# Varying a nanobody against a fimbrial protein

The target was a fimbrial protein from Enterobacterales, possibly a single domain of the full protein. Fimbriae are hair-like surface filaments that many bacteria use for attachment.

Target sequence: MKQITASAIAMSLLVLANSATANTGQVEFIGAVTDQTCNIYPEVGGLIKSTIDLGTMKTDGTGAQEVNFKLVPDTQECLEKTSASVGWQSAGFNAAGLANMKGDATGAAIELIAVNSKSANEKVTFNKQNIEFENASGIGAFEFKTKMVKSGTAAATPGTVIATASYAVAYK

The starting binder was a 116-residue nanobody: QVQLQESGGGLVQAGGSLRLSCVASGRTDSIIQMVWFRQAPGKERKFVAAIGRVFTEYAESVKGRFTISRDNAKNTVHLQMNSLKPEDTAVYYCHSLEPGTMEEYWGKGTQVTVSS

The two are predicted to dock like this:
Amino acid sequence: MKQITASAIAMSLLVLANSATANTGQVEFIGAVTDQTCNIYPEVGGLIKSTIDLGTMKTDGTGAQEVNFKLVPDTQECLEKTSASVGWQSAGFNAAGLANMKGDATGAAIELIAVNSKSANEKVTFNKQNIEFENASGIGAFEFKTKMVKSGTAAATPGTVIATASYAVAYK
Amino acid sequence: QVQLQESGGGLVQAGGSLRLSCVASGRTDSIIQMVWFRQAPGKERKFVAAIGRVFTEYAESVKGRFTISRDNAKNTVHLQMNSLKPEDTAVYYCHSLEPGTMEEYWGKGTQVTVSS
Repeated sequence: MKQITASAIAMSLLVLANSATANTGQVEFIGAVTDQTCNIYPEVGGLIKSTIDLGTMKTDGTGAQEVNFKLVPDTQECLEKTSASVGWQSAGFNAAGLANMKGDATGAAIELIAVNSKSANEKVTFNKQNIEFENASGIGAFEFKTKMVKSGTAAATPGTVIATASYAVAYK
Repeated sequence: QVQLQESGGGLVQAGGSLRLSCVASGRTDSIIQMVWFRQAPGKERKFVAAIGRVFTEYAESVKGRFTISRDNAKNTVHLQMNSLKPEDTAVYYCHSLEPGTMEEYWGKGTQVTVSS
């Protein structure tokens, strides 16, 4: 009998908010109810990575580098699925995308776009963190592109940009 | 620990072929991806090809000429290099990464020299 040890699909990051009022705090939850389980890894330029290097951007918002990355499944069964959702979770999501949660630059955010989603080139923002994918020939990898952007009309201030987000993949 | 050992490098004329091998030993069941890099003299290491459990990836400069494959029974990954060009001259390194610990494993490299 072939045994396939499926790892949990979701990577969970517990982010504690800095702004808790007395006797209160914040916990974030992410998971998936799925027809198929497998490990899902981030991949940049053919390499499995957990950090995406966005390079630099000028304070006027020019010079930003667009980076393509994928979420890739590790089994044939998941590779062949034709319908799925990818849910993204971070306390930093806003209308511009993902805020600079831990860096000291102001006025910058991280734009995150699903490329091969059902609605192609769909932005991931606080208004839509669950992205649907559908491909009758098999979804394959979940393809994204990302870059730094100015989050407002004023120039950004110099500083670092550091943010995190969690994802969960549910196959349907 | 994982140990990686490359073989199959050598001197070949342009247009020729070589087949590189990388044998993994140790705790190989934690490896989810095996990668070939190359380093030309005076240049930084560059990605060539990767093989995961169900995906392969290639640098644009080698697509259609190089094929990565694996033999799971022997914990071996191969890089078949066809239609070789002088610009393919480099030391070729085998690499793996354990995603849980971010621990990197590298082989010692094998020299590939393509004469014109």

Residues are numbered sequentially along each chain, without an antibody numbering scheme. All structures and outcomes described here were computed, and none has been tested experimentally.

The site comprised the target's strand residues Tyr41 and Glu43, a loop containing Gly46, Leu47 and Ile48, and a stretch running from Val72 through Asp74 to a helix bearing Leu79. In the starting model, the binder's CDR1 and framework met the loop, while CDR2 lay against Glu43 and the stretch from Val72 to Leu79.

## 1. p.Val54Leu and p.Phe55Val

With p.Val54Leu and p.Phe55Val, both in CDR2, predicted affinity fell. The binder's Val54 had rested against target Asp74, Thr75 and Leu79, and its Phe55 against target Val72, Pro73, Leu79 and Ala141. The variant could not be placed reliably, so its contacts were unknown. Valine may have been too short to replace the ring, but the two effects could not be separated.

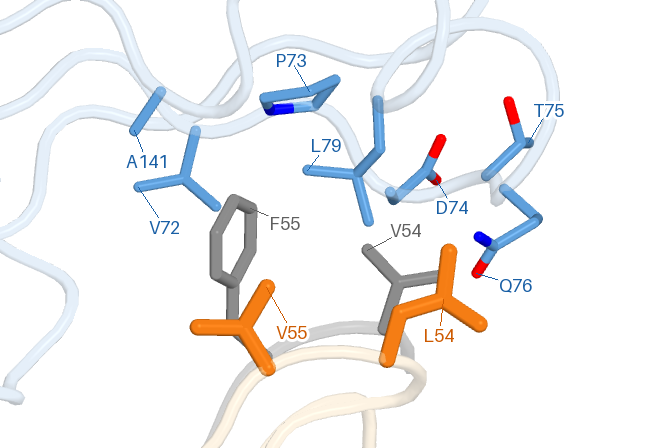
Close-up of p.Val54Leu and p.Phe55Val near target Val72, Asp74 and Leu79, with old side chains in gray, new ones in orange and target residues in blue. Dashes in these pictures mark polar contacts in a single prediction; a bond that most other predictions lack is treated as absent in the text.

## 2. p.Phe55Gln and p.Met102His

Combining p.Phe55Gln with p.Met102His in CDR3 was predicted to diminish binding, and no dependable complex emerged. The first substitution replaced a ring lying on the target's nonpolar Val72, Pro73 and Leu79 with a polar amide. The second altered a residue that had only grazed target Ser50. The first looked the likelier cause, though this pair could not establish that.

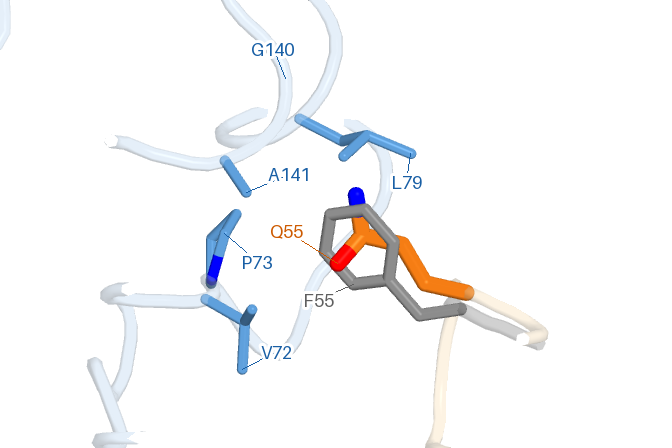
The p.Phe55Gln substitution beside target Val72, Pro73, Leu79 and Ala141.

## 3. p.Phe55Leu

The p.Phe55Leu substitution left predicted affinity about the same. Leucine kept the contacts with target Val72 and Leu79 while giving up Pro73 and Ala141. An aromatic ring thus seemed unnecessary, provided that a sizeable hydrophobic side chain covered the patch. The starting nanobody remained the best design so far.

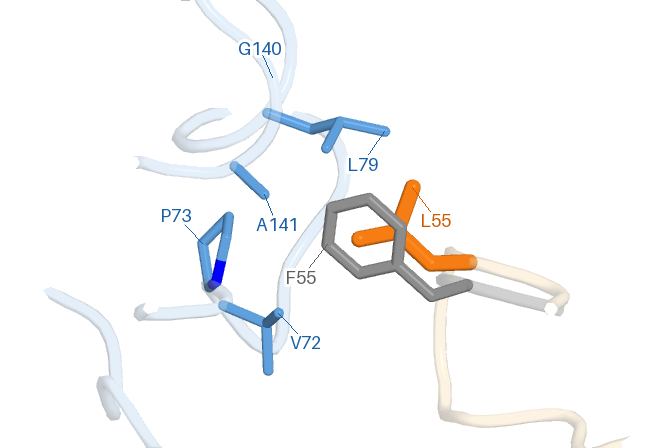
A view of p.Phe55Leu with target Val72, Pro73, Leu79 and Ala141.

## 4. p.Arg53Ser

On introducing p.Arg53Ser in CDR2, the modelled interface deteriorated. The binder's Arg53 had lain against target Asp74 and formed a salt bridge with it. The variant's position was uncertain, but serine has neither the reach nor the charge of arginine, so loss of that pairing was a plausible explanation.

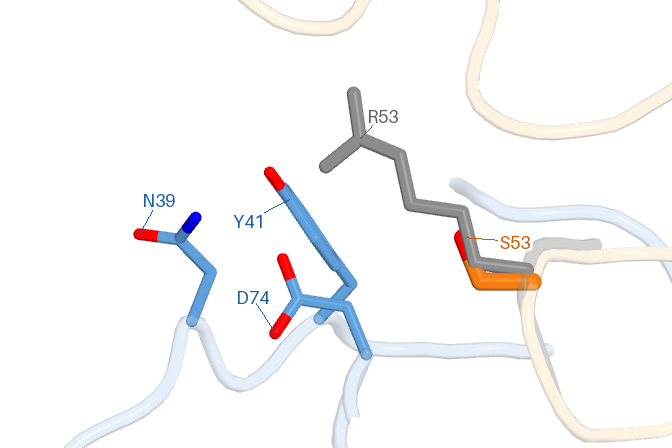
The p.Arg53Ser substitution near target Asn39, Tyr41 and Asp74.

## 5. p.Val54Ile and p.Phe55Gln

Predicted affinity fell when p.Val54Ile accompanied p.Phe55Gln, and the binding mode was unresolved. Isoleucine added just a methylene group to the side chain facing target Asp74, Thr75 and Leu79, while glutamine again replaced the hydrophobic ring next door. Suspicion on glutamine grew, although isoleucine could also have contributed.

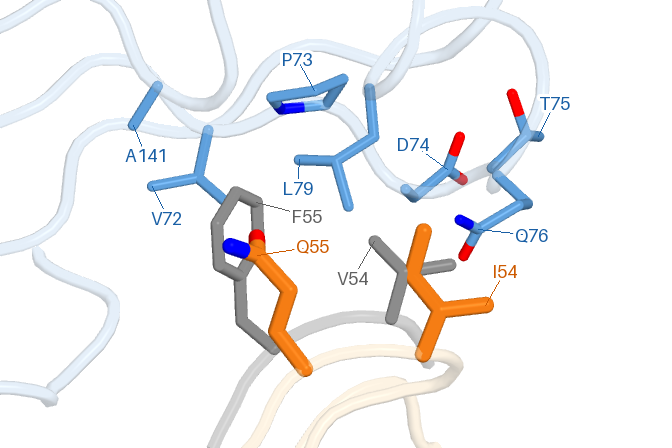
Close-up of p.Val54Ile and p.Phe55Gln with target Val72, Asp74, Thr75 and Leu79.

## 6. p.Phe55Gln

On its own, p.Phe55Gln was predicted to diminish binding, again without a trustworthy placement. Glutamine therefore needed no second substitution to do harm. Since similarly sized leucine had been tolerated, polarity was the likely problem: an amide against target Val72 and Leu79 would shed water without finding good hydrogen-bonding partners.

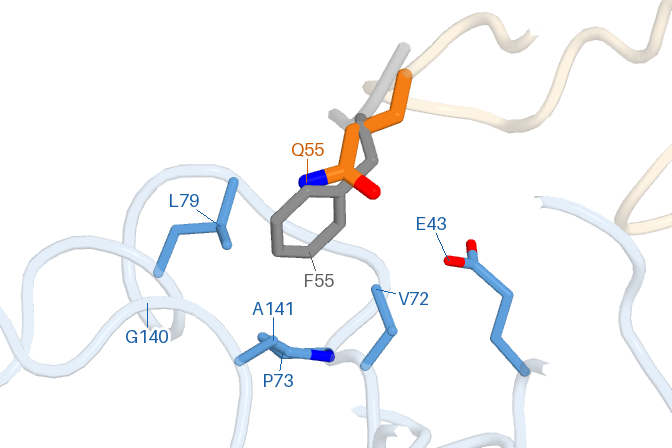
The p.Phe55Gln substitution shown with target Glu43, Val72, Pro73 and Leu79.

## 7. p.Ile32Val

The modelled interface was essentially unchanged by p.Ile32Val in CDR1. Valine touched target Tyr41 and Ile48 just as isoleucine had, suggesting that the extra carbon contributed little. The substitution was not carried forward.

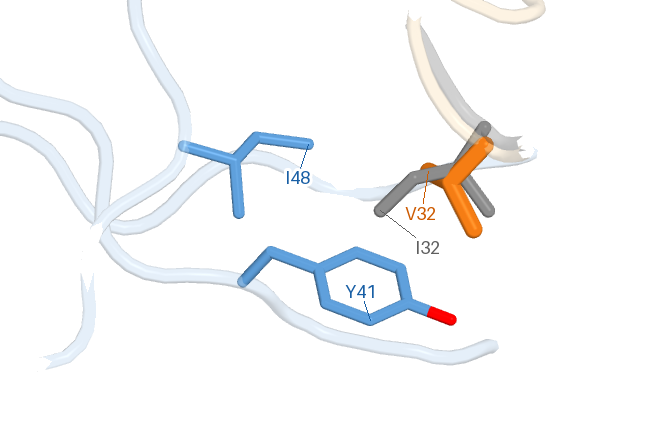
A view of p.Ile32Val beside target Tyr41 and Ile48.

## 8. p.Gln33Met and p.Val54Ala

The pair p.Gln33Met and p.Val54Ala made predicted affinity fall and left the complex poorly defined. The binder's Gln33, in CDR1, had hydrogen-bonded to the backbone of target Gly46 and Ile48 while leaning on Leu47 and Ile48. Methionine is of similar length but lacks the amide for those bonds. Alanine, meanwhile, offered less surface to target Asp74, Thr75 and Leu79. Either loss could have accounted for the result.

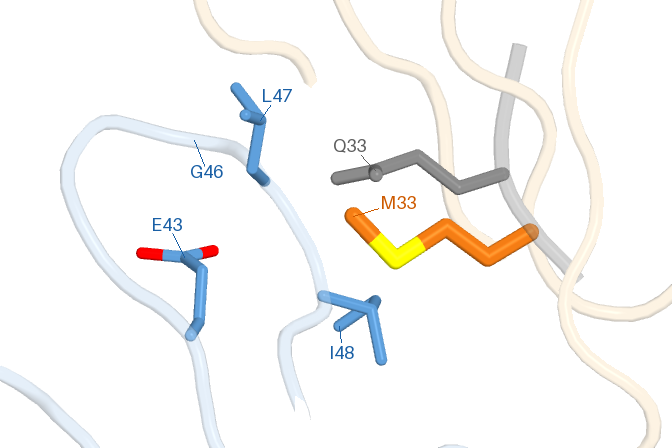
The p.Gln33Met substitution next to target Gly46, Leu47 and Ile48.

## 9. p.Arg53Glu

With p.Arg53Glu, the modelled interface deteriorated and the nanobody had no reliable position. A negative charge replaced the positive one that had paired with target Asp74. Repulsion was possible, but neutral serine had also fared poorly, so the simplest reading was that removing arginine was itself costly.

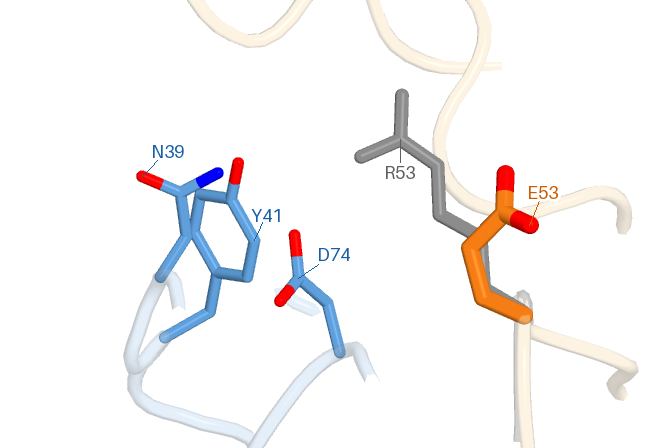
Close-up of p.Arg53Glu with target Asn39, Tyr41 and Asp74.

## 10. p.Phe55Trp

Predicted affinity held roughly steady with p.Phe55Trp. The larger ring kept target Val72 but met Glu43 and Ile48 in place of Pro73, Leu79 and Ala141. It apparently traded one surface for another without net gain, and the starting sequence was still the best design so far.

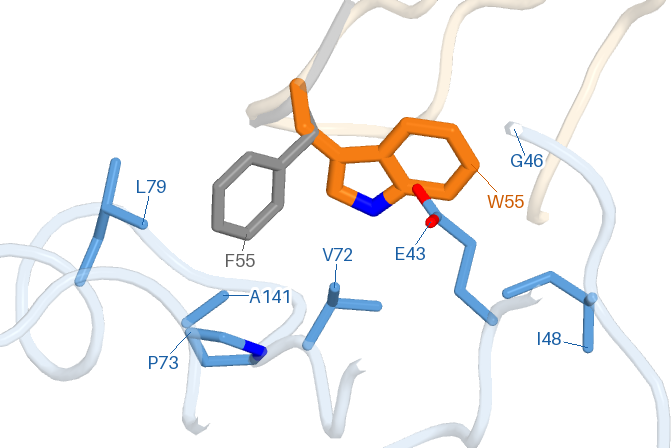
The p.Phe55Trp substitution among target Glu43, Ile48, Val72 and Leu79.

## 11. p.Glu57Trp and p.Met102Trp

Together, p.Glu57Trp in CDR2 and p.Met102Trp in CDR3 were predicted to boost binding. The binder's Glu57 had formed a salt bridge with target Lys70, but it also sat close to the like charge of target Glu43. Tryptophan gave up the bridge, kept contact with Glu43 and Gly46, and hydrogen-bonded to Glu43, presumably through its indole NH. A likely repulsion had become an attraction.

At binder position 102, where methionine had just brushed target Ser50, tryptophan spread across Ile48, Lys49 and Ser50. Both changes made chemical sense, and neither could be credited alone. This variant became the best design so far, and both tryptophans were carried forward.

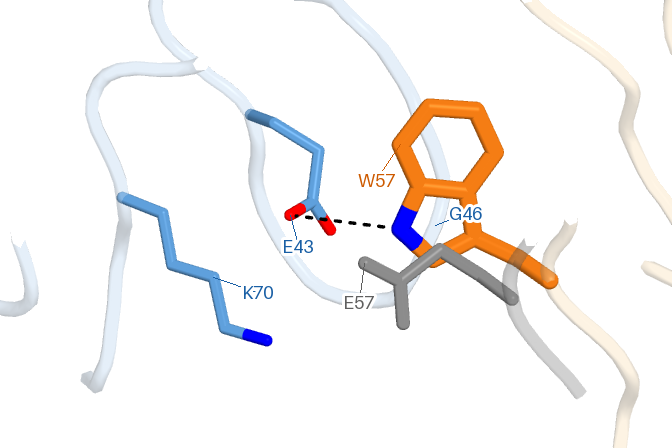
A view of p.Glu57Trp with target Glu43, Gly46 and Lys70.

## 12. p.Gly52Phe and p.Trp57Tyr

Adding p.Gly52Phe and p.Trp57Tyr, both in CDR2, made predicted affinity fall sharply, with no credible placement. The binder's Gly52 had made no consistent target contact, and phenylalanine introduced considerable bulk there. Tyrosine presented a smaller ring to target Glu43 and Gly46. Crowding, lost coverage or both might have been responsible.

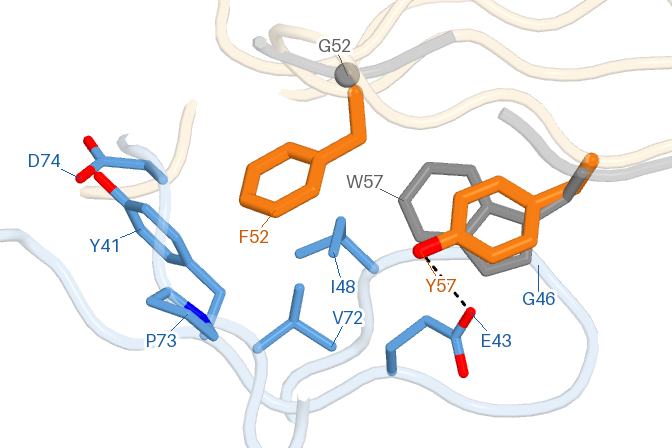
Close-up of p.Trp57Tyr and p.Gly52Phe with target Tyr41, Glu43, Gly46, Ile48 and Asp74.

## 13. p.Val35Met and p.Trp57Thr

Under p.Val35Met and p.Trp57Thr, the modelled interface deteriorated severely and the binding mode became uncertain. The binder's Val35, in CDR1, had cradled target Leu47 together with framework Phe37 and Phe47, and a longer methionine may have crowded that cluster. Threonine was probably too small to cover target Glu43 and Gly46 as tryptophan had. The variant did not distinguish these possibilities.

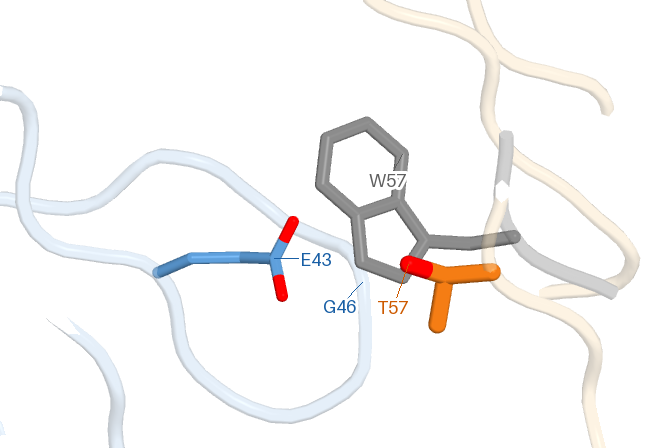
The p.Trp57Thr substitution beside target Glu43 and Gly46.

## 14. p.Phe55Leu

Made alongside the two tryptophans, p.Phe55Leu improved the modelled interface. Leucine retained target Val72 and Leu79 and let go of Pro73, much as in variant 3, where it had made little difference. Its own contacts did not explain the gain. Perhaps the smaller side chain left more room for the binder's nearby Trp57, which also touched target Val72 in this design. Leu55 was kept in the new best design so far.

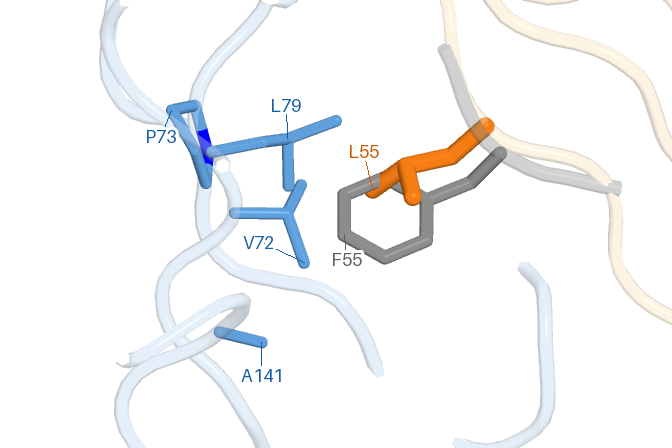
A view of p.Phe55Leu near target Val72, Pro73, Leu79 and Ala141.

## 15. p.Gly52Phe

By itself, p.Gly52Phe was predicted to diminish binding greatly. The new ring did reach target Tyr41, Ile48, Val72 and Asp74, but its neighbours lost ground. The binder's Ile32 parted from target Ile48, and its Val54 left target Asp74 and Thr75 while picking up Gln76. The ring seemed to act as a wedge, making its own contacts at the expense of the surrounding fit.

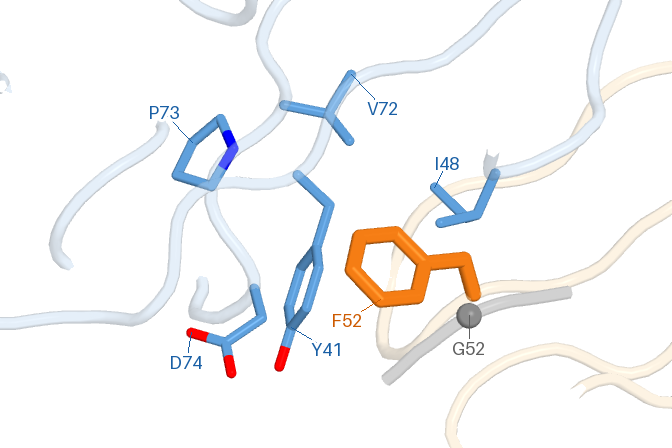
The p.Gly52Phe substitution among target Tyr41, Ile48, Val72 and Asp74.

## 16. p.Trp57Tyr

Predicted affinity fell with p.Trp57Tyr alone. Tyrosine preserved the hydrogen bond to target Glu43 and the contacts with Glu43 and Gly46, but did not reach Val72. The binder's framework Phe47 also lost touch with target Gly46. The hydrogen bond was evidently not the whole story, and the breadth of the indole probably mattered too. Trp57 stayed.

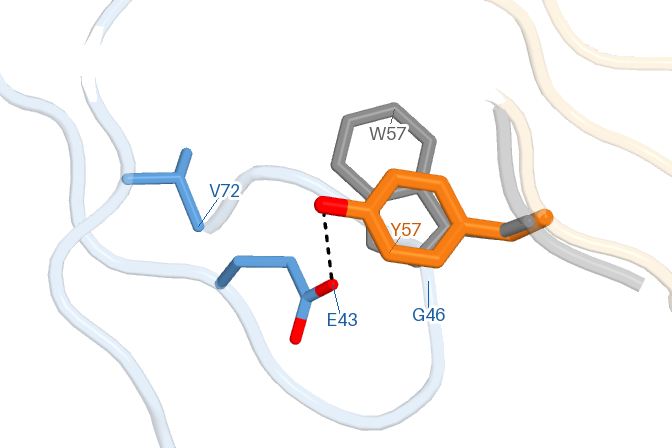
Close-up of p.Trp57Tyr with target Glu43, Gly46 and Val72.

## 17. p.Leu97Phe

With p.Leu97Phe in CDR3, predicted affinity rose. Leucine had only skimmed target Ile48, whereas phenylalanine settled against it, and the binder's Trp102 gained a hydrogen bond to target Ser50. The ring probably filled spare room beside a hydrophobic residue and may have helped position the tryptophan. This variant became the best design so far.

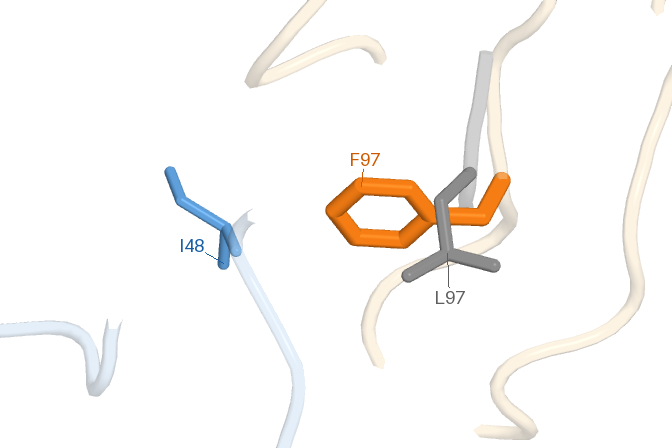
The p.Leu97Phe substitution next to target Ile48.

## 18. p.Arg53Gly and p.Phe97Leu

The modelled interface deteriorated when p.Arg53Gly was combined with the reversion p.Phe97Leu. Glycine lost the salt bridge and made only glancing contact with target Asp74. Leucine again scarcely reached target Ile48, and the hydrogen bond from the binder's Trp102 to target Ser50 disappeared. Earlier single substitutions suggested that both changes were costly, though their shares were unknown. Neither was kept.

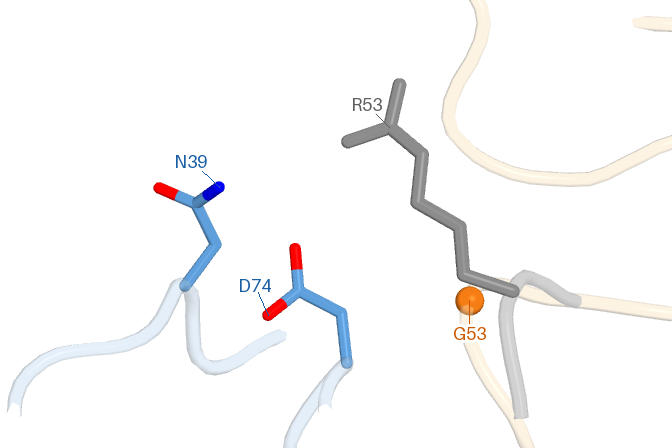
A view of p.Arg53Gly with target Asn39 and Asp74.

## The resulting design

Variant 17 was the best overall, carrying p.Phe55Leu, p.Glu57Trp, p.Leu97Phe and p.Met102Trp. Its interface was modelled with confidence, and its predicted binding was far better than that of the starting nanobody.

Final sequence: QVQLQESGGGLVQAGGSLRLSCVASGRTDSIIQMVWFRQAPGKERKFVAAIGRVLTWYAESVKGRFTISRDNAKNTVHLQMNSLKPEDTAVYYCHSFEPGTWEEYWGKGTQVTVSS

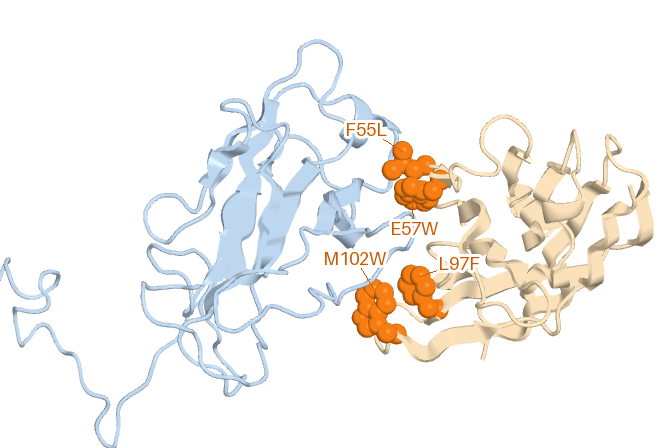
The whole final complex, with the target in pale blue, the binder in pale orange and the side chains that differ from the start as orange spheres.

## What this target wants from a binder

Around the target loop from Gly46 to Ser50, the predictions favored hydrophobic enclosure with well-placed hydrogen bonds. The binder's Val35, Phe37 and Phe47 surrounded target Leu47, and its Gln33 bonded to the loop backbone, though none of these was tested alone. Phenylalanine was preferred over leucine at binder position 97, against target Ile48. Trp102 extended the covered surface to target Ser50, but its benefit was never isolated. Binder position 32, beside target Tyr41, accepted isoleucine or valine.

In CDR2, the predictions favored Arg53 opposite target Asp74 and a sizeable hydrophobic residue at position 55 against target Val72 and Leu79, with leucine beating phenylalanine once both tryptophans were present. At binder position 57 they favored tryptophan, a broad, uncharged ring able to donate a hydrogen bond to target Glu43. The binder's Val54, against target Asp74, Thr75 and Leu79, was only ever changed in pairs, all of which fared worse.

The changes to avoid, on these predictions, were a bulky ring in place of the binder's Gly52, loss of its Arg53, a polar amide at position 55 and a smaller side chain in place of Trp57. Added bulk appeared to help where it filled available space, and to hurt where it displaced existing contacts.